Q: The target is a bacterial uracil-DNA glycosylase-like domain-containing protein: MALRDVLTSRPKILFVGINPGLRSEALGHHFAGPGNPFWRLLHAAHLVPEPLTYAEDGRLPEFGMAMTNLCPRATRSASELGRDELEDGRRVLDRKIGRLRPELVVFVGLTLYRAFFGKSRIGAPGPGLKPDRIHGARVFVLPNPSGLNASFPGFADKLRWFKRLGTSLSDIAKG

The starting minibinder is: SEKEKKFEKDLDPFELAHGVEVLPGDSYEEILAKLKRVLANPKYSGNKDIQDFIKKAEDFIKSLK

Folding the sequences together gives this model.
Amino acid sequence: MALRDVLTSRPKILFVGINPGLRSEALGHHFAGPGNPFWRLLHAAHLVPEPLTYAEDGRLPEFGMAMTNLCPRATRSASELGRDELEDGRRVLDRKIGRLRPELVVFVGLTLYRAFFGKSRIGAPGPGLKPDRIHGARVFVLPNPSGLNASFPGFADKLRWFKRLGTSLSDIAKG
Amino acid sequence: SEKEKKFEKDLDPFELAHGVEVLPGDSYEEILAKLKRVLANPKYSGNKDIQDFIKKAEDFIKSLK
């Protein structure tokens, strides 16, 4: 059974992951993998006013936030996703963004961003605000929060970019 | 080169699968060093997929000489 999106109309932020892990699907909650720092980073960066656990992902709309994945099928590893499946996910996600009309689409992972836009690592700078637009929405890229992320291995390394997301969101709101 | 294109084609799905992210300016030696640092963490030291990719990267770097 696919993990349900957490949606609201015209969110400030739509977070996009690659696809659910098996634990996230089993629990019915996003970023529920053991040791995944996503929820702790969100609070430490002041993007939410109080700490949330993965079990509280349904509360994201209270803060103007939504969450989805590129591909709905849960897997042990994203390498199990086929090329056609990734392409179908991209089309569905594009239409979803057009309907929700977020201010900012936030890709949780550099490789996910590259996969969505068909970019090589050479042509896709690191994390941060991007020049791309999707149905008028701005695009921001976070490092993958995984402990295996060799370029952003520590909590502080990832937190820097979650804080820059907050700054970018504030700047976009001021115009 | 064709060897470099093939390695980059293998790298993308490996990054996606494991959340191992490399930067646009990383040399192949820097990529290898980053992968080795991940294995140096006892939590991940037994990860066979990363071990296997390190071997692939070592062989690839040798092939450029």

A: All structures and binding effects here are computed predictions, not measurements.

Q: The first step edits the binder's loop with P24K and D26R. Both original residues hydrogen-bond through their backbones to target R121, and P24 also rests against target P125. Is affinity predicted to rise or fall relative to the starting design, our template?

A: It is predicted to fall sharply, with no reliable bound pose. Two new positive charges near R121 may repel it, and losing proline may loosen the loop.

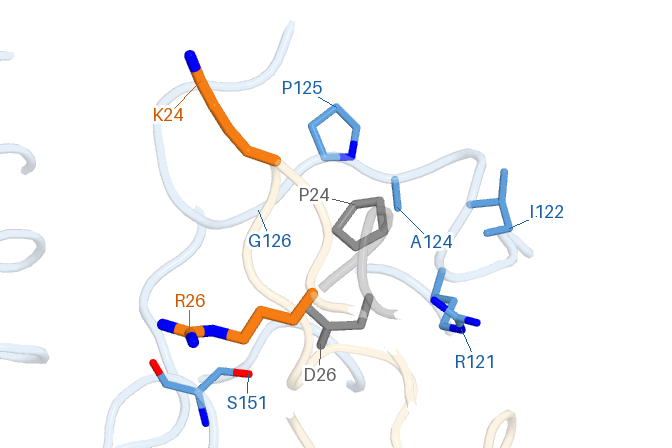
P24K and D26R overlaid on the template's pose near target R121 and P125, with old side chains gray, new ones orange and target residues blue. These views use one predicted model apiece and draw its polar contacts as dashes; the text goes by what most predictions agree on, which may be fewer bonds.

Q: Next come E21Y and Y44S. Loop residue E21 hydrogen-bonds to target N149 and the backbones of L110, T111 and N144, while Y44 lies against target G147 and L148. Is this predicted to strengthen or weaken binding?

A: It is predicted to weaken it greatly, and the binder has no dependable placement. Tyrosine probably cannot reproduce glutamate's hydrogen bonds, while serine offers L148 much less surface. Either edit could be responsible.

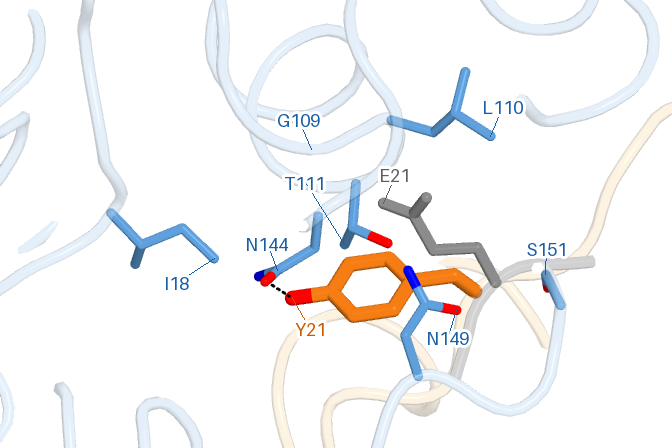
E21Y among target L110, T111, N144 and N149.

Q: D26Y changes a backbone partner of target R121, and K34T replaces a helix 2 lysine that touches target A150 and hydrogen-bonds to S151. Would this be a stronger or weaker candidate?

A: Far weaker, the prediction suggests, with no settled pose. Threonine may be too short to reach S151, and tyrosine removes a negative charge near R121.

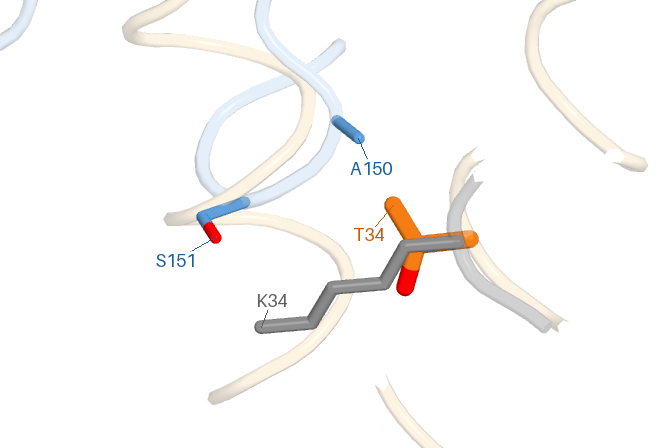
K34T overlaid on the template's pose beside target A150 and S151.

Q: Suppose I order L16I, A17Y and E21N together. In helix 1, L16 contacts target I18 and T111, and A17 contacts target S79; E21 holds its hydrogen-bond network. Should I expect better or worse binding?

A: Much worse, and no convincing complex emerges. Asparagine is shorter than glutamate and uncharged, so it may miss the target's backbone. The helix edits could also disturb the fit.

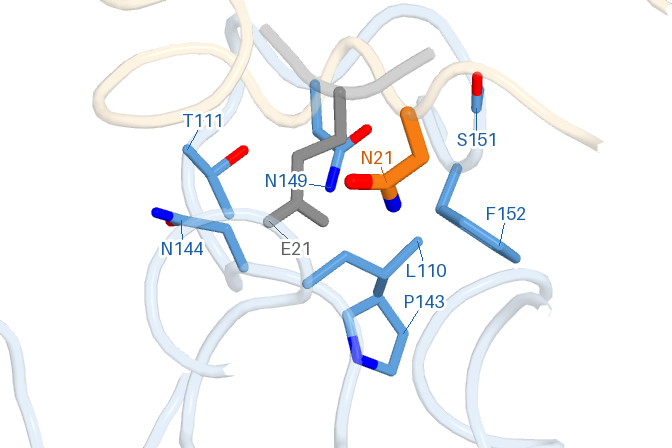
E21N overlaid on the template's pose near target L110, T111, N144 and N149.

Q: What about H18N and D26E? H18, in helix 1, only grazes target S146 and L148, and D26 has its backbone bond to target R121. Is affinity gained or lost?

A: Predicted affinity is lost, and the pose is uncertain. These edits are chemically mild, and the contacts do not explain the drop.

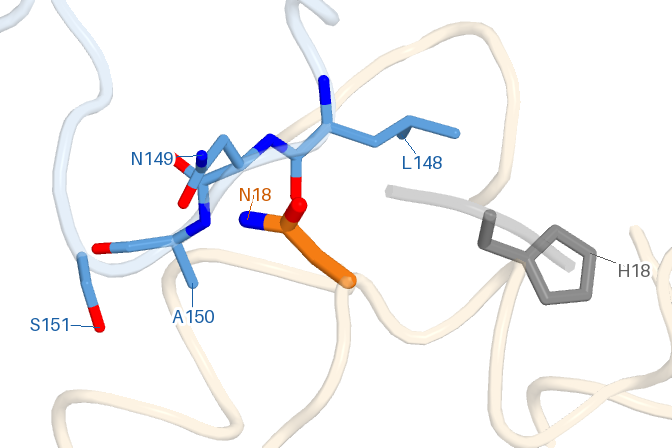
H18N overlaid on the template's pose near target L148 and N149.

Q: E8K changes a helix 1 glutamate that forms a salt bridge with target R121, and K34R changes the lysine bonded to target S151. Does modelled binding strengthen or weaken?

A: It weakens greatly, leaving no trustworthy pose. Turning an attraction to R121 into a repulsion is a plausible cause, though arginine's bulkier tip may also fit poorly at position 34.

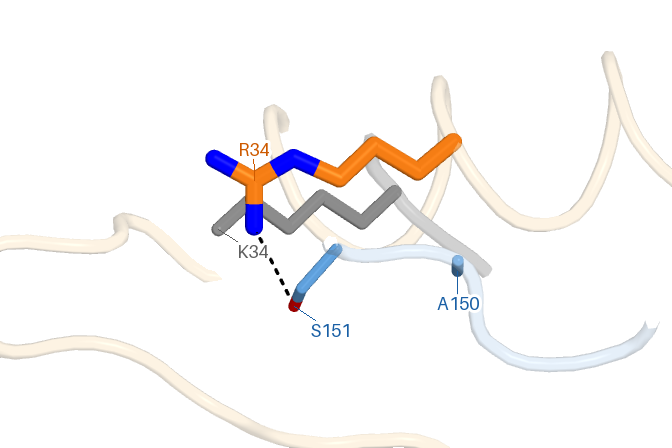
K34R beside target A150 and S151.

Q: A17V alters the alanine against target S79, and I50L alters a helix 3 residue that just brushes target L148. Is this a stronger or weaker candidate?

A: It looks far weaker in the prediction, which cannot place it reliably. Both valine here and tyrosine earlier enlarge position 17, so space may be tight, but neither edit appears alone.

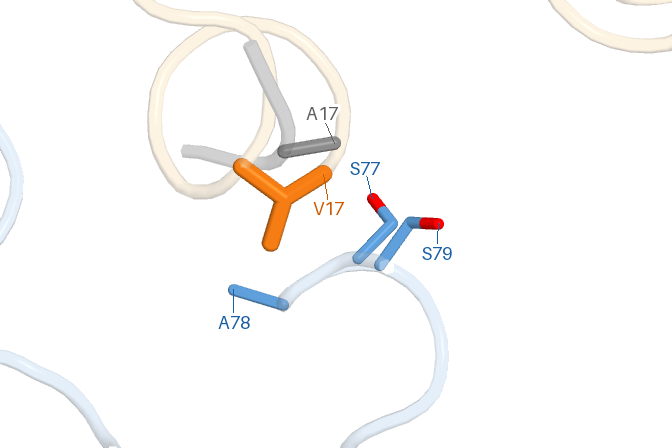
A17V beside target S77, A78 and S79.

Q: I am considering E21I with I31D. E21 bonds to the target's backbone and N149, whereas I31, in helix 2, hardly meets target R121. Is binding expected to be better or worse?

A: Far worse, without a credible pose. Isoleucine's side chain cannot form hydrogen bonds, and replacing a hydrophobic residue with aspartate may destabilize helix 2.

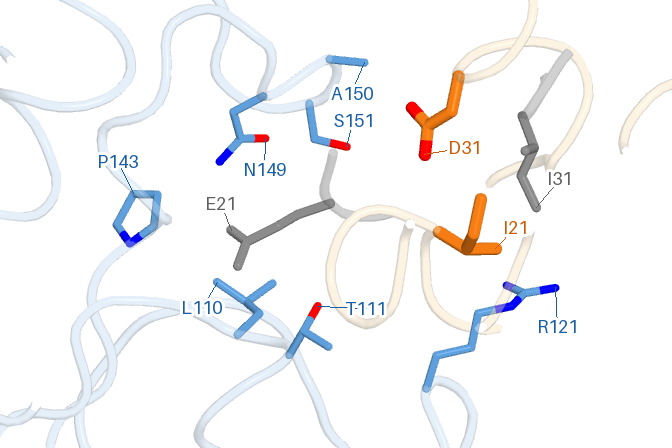
E21I and I31D overlaid on the template's pose near target L110, T111, R121 and N149.

Q: Now take P13D and V22F. P13, in helix 1, has no lasting target contact, and loop residue V22 lightly touches target L110, R114, R121 and S151. Does the variant gain or lose affinity?

A: It gains a great deal of predicted affinity and becomes the template. F22 settles against target A150, while D13 makes no steady contact. Binder L11 now meets target R121, and E21 adds a backbone-to-backbone bond with target S151. Binder P24 loses its bond to R121, and K9 comes near the like-charged target R83. The ring probably fills space valine leaves open, though removing proline may also help the helix.

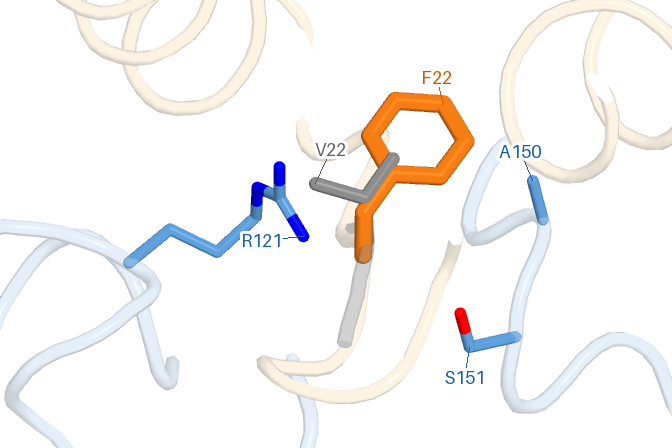
V22F near target R121, A150 and S151.

Q: On that template, D12N changes a helix 1 aspartate salt-bridged to target R114, and V20S changes a loop valine resting on target L148. Is binding predicted to strengthen or weaken?

A: It is predicted to strengthen, so both edits are kept. N12 gives up the salt bridge and only skims target T111, but S20 hydrogen-bonds to the backbone of target L148 and A150. Binder H18 gains a backbone bond to target S146 and contact with L148, L16 trades target I18 for A78, and K9 no longer sits by R83. Serine's hydroxyl plausibly suits this exposed backbone, although its effect is not isolated.

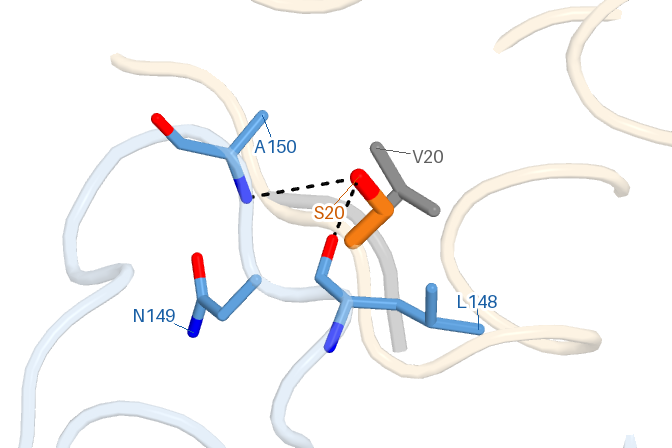
V20S beside target L148, N149 and A150.

Q: Consider E21Y with F22W. E21 retains its network, and F22 touches target A150 and bonds through its backbone to target R114. Would the candidate be stronger or weaker?

A: Much weaker, by prediction, with no well-defined pose. Every E21 replacement so far accompanies a large loss, which suggests the site needs its carboxylate. Tryptophan may also be too large.

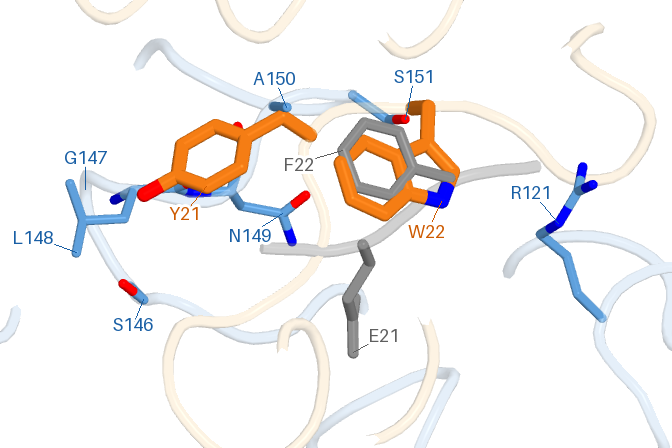
E21Y and F22W overlaid on the template's pose near target R121, N149, A150 and S151.

Q: If I order E8L with G19D, should I expect better or worse binding? E8 pairs with target R121, and loop residue G19 sits in light contact with target N144, S146, L148 and N149.

A: Expect much worse. L8 scarcely reaches R121, though binder E15 picks up a salt bridge to it. D19 hydrogen-bonds to N144 and touches S146, but binder H18 loses its hold on S146 and L148, and F22 loses its bond to R114. A side chain at 19 may displace the loop, and losing E8's charge could add to the cost.

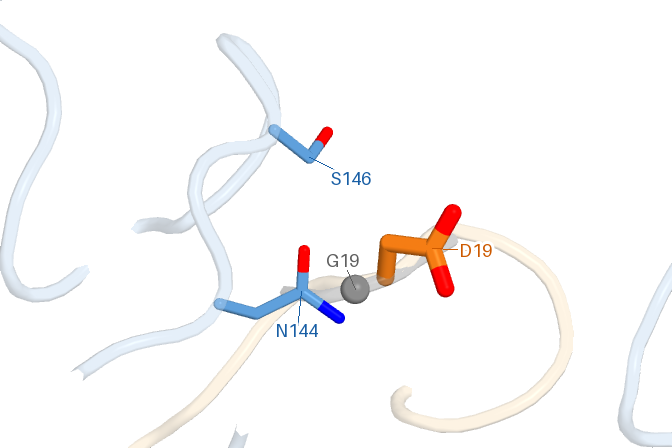
G19D beside target N144 and S146.

Q: G19Q replaces that same glycine, and S20L replaces the serine bonded to the backbone of target L148 and A150. Is affinity gained or lost?

A: Much of the predicted affinity is lost. Q19 bonds to target N144 and touches target I18, while L20 rests on L148 without serine's hydrogen bonds. Binder H18 again lets go of S146 and L148. The likely cost is the missing hydroxyl, a shifted loop, or both.

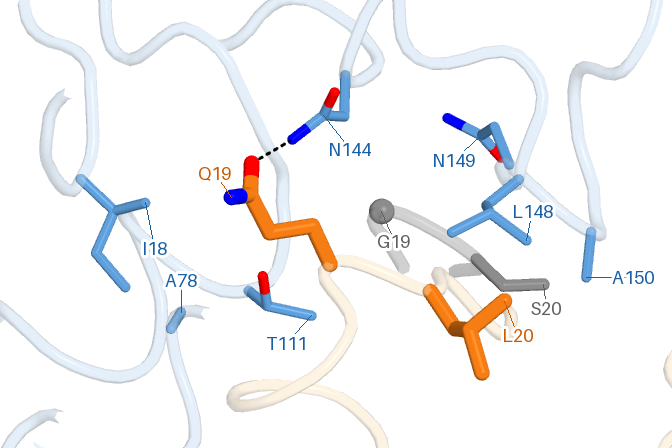
G19Q and S20L near target I18, N144, L148 and A150.

Q: And G19Q with S20N, again replacing the glycine near target N144 and the serine bonded to target L148 and A150? Does modelled binding strengthen or weaken?

A: It weakens greatly, even though N20 keeps both backbone partners and Q19 bonds to target S146. Binder L16 loses target A78 and T111, and H18 loses its S146 bond. That bond disappears with each G19 replacement, suggesting that glycine's size or flexibility lets this stretch sit properly.

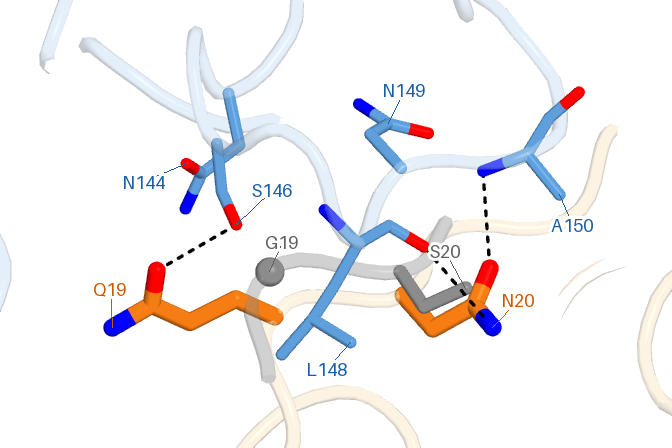
G19Q and S20N near target N144, S146, L148 and A150.

Q: Another step combines E15N, K34M and N47S. E15, in helix 1, touches target T111 and pairs with R114; K34 bonds to target S151; loop residue N47 grazes target L148. Is the candidate stronger or weaker?

A: It is predicted to be far weaker, and its placement is unresolved. Asparagine cannot keep the salt bridge, and methionine lacks lysine's hydrogen-bonding amine. Both are plausible causes.

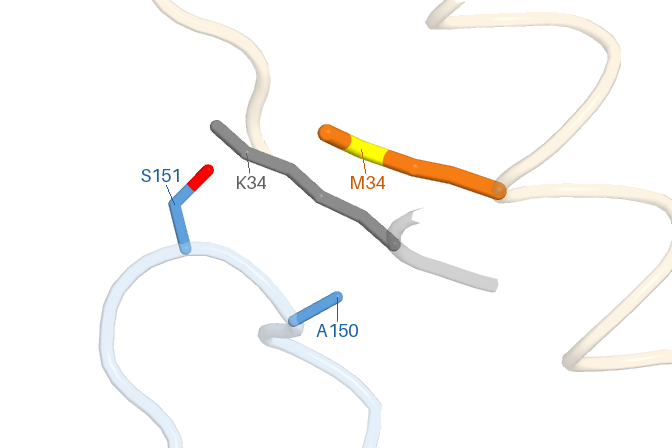
K34M beside target A150 and S151.

Q: I am weighing E2K, N47H and I50F. E2, in helix 1, has no steady target contact, and N47 and I50 only brush target L148. Is binding expected to be better or worse?

A: Better, so all three edits join the template. H47 and F50 both pack against L148, while K2 makes no lasting contact. The two rings probably cover this hydrophobic side chain more fully, though their separate contributions are unknown.

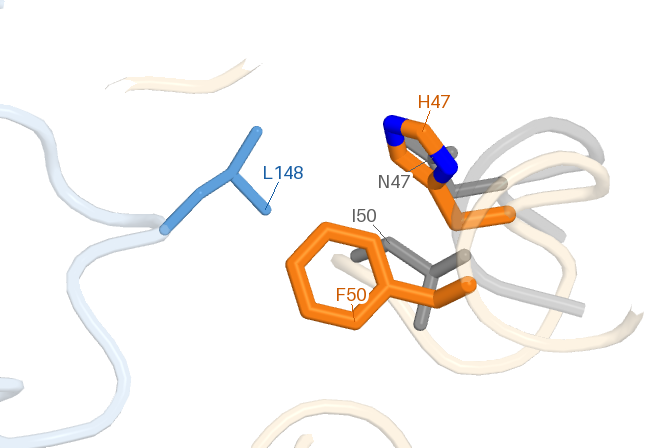
N47H and I50F around target L148.

Q: Then come L16V, F22S and F50E. L16 contacts target A78 and T111, F22 contacts target A150 and R114, and F50 lies on target L148. Does affinity rise or fall?

A: Predicted affinity falls steeply. V16 keeps both partners, and S22 keeps the backbone bond to R114 but loses A150. E50 still touches L148, but binder H47 no longer does, and Y44 loses target G147. Despite some new contacts elsewhere, exchanging two aromatic rings for polar groups probably leaves the target less well covered.

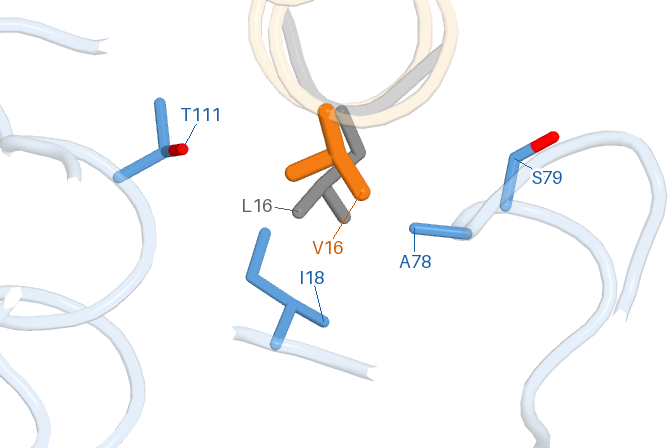
L16V near target I18, A78, S79 and T111.

Q: Which design is best overall?

A: The template carrying E2K, D12N, P13D, V20S, V22F, N47H and I50F, which has a confidently modelled interface and is predicted to bind far better than the start: SKKEKKFEKDLNDFELAHGSEFLPGDSYEEILAKLKRVLANPKYSGHKDFQDFIKKAEDFIKSLK

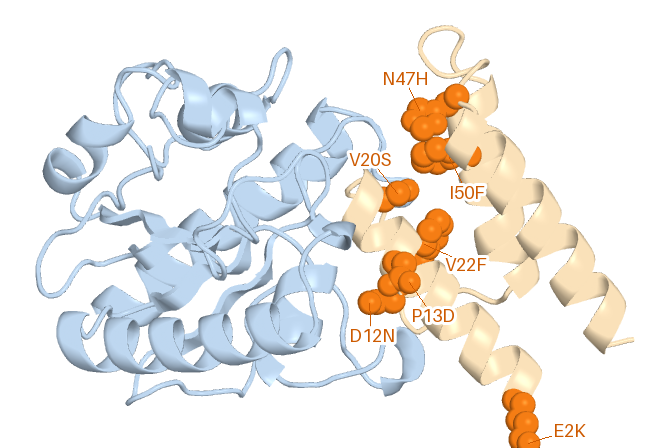
The final complex, with the target pale blue, the binder pale orange and side chains that differ from the start as orange spheres.

Q: What does this target want from a binder?

A: The predictions favor a closely fitted loop: glycine at binder position 19, serine at 20 for the backbone of target L148 and A150, glutamate at 21 for the site formed by target L110, T111, N144 and N149, and phenylalanine at 22 against A150. Around it, they favor binder E8 and E15 facing target R121 and R114, K34 reaching target S151, and the rings of Y44, H47 and F50 covering target L148. Binder L16, a small residue at 17, P24 and D26 also seem worth keeping.

They disfavor replacing E21, adding a side chain at 19, placing positive charges near target R121, and exchanging the phenylalanines for polar residues. Because every step combines edits, each preference for a single position remains an inference.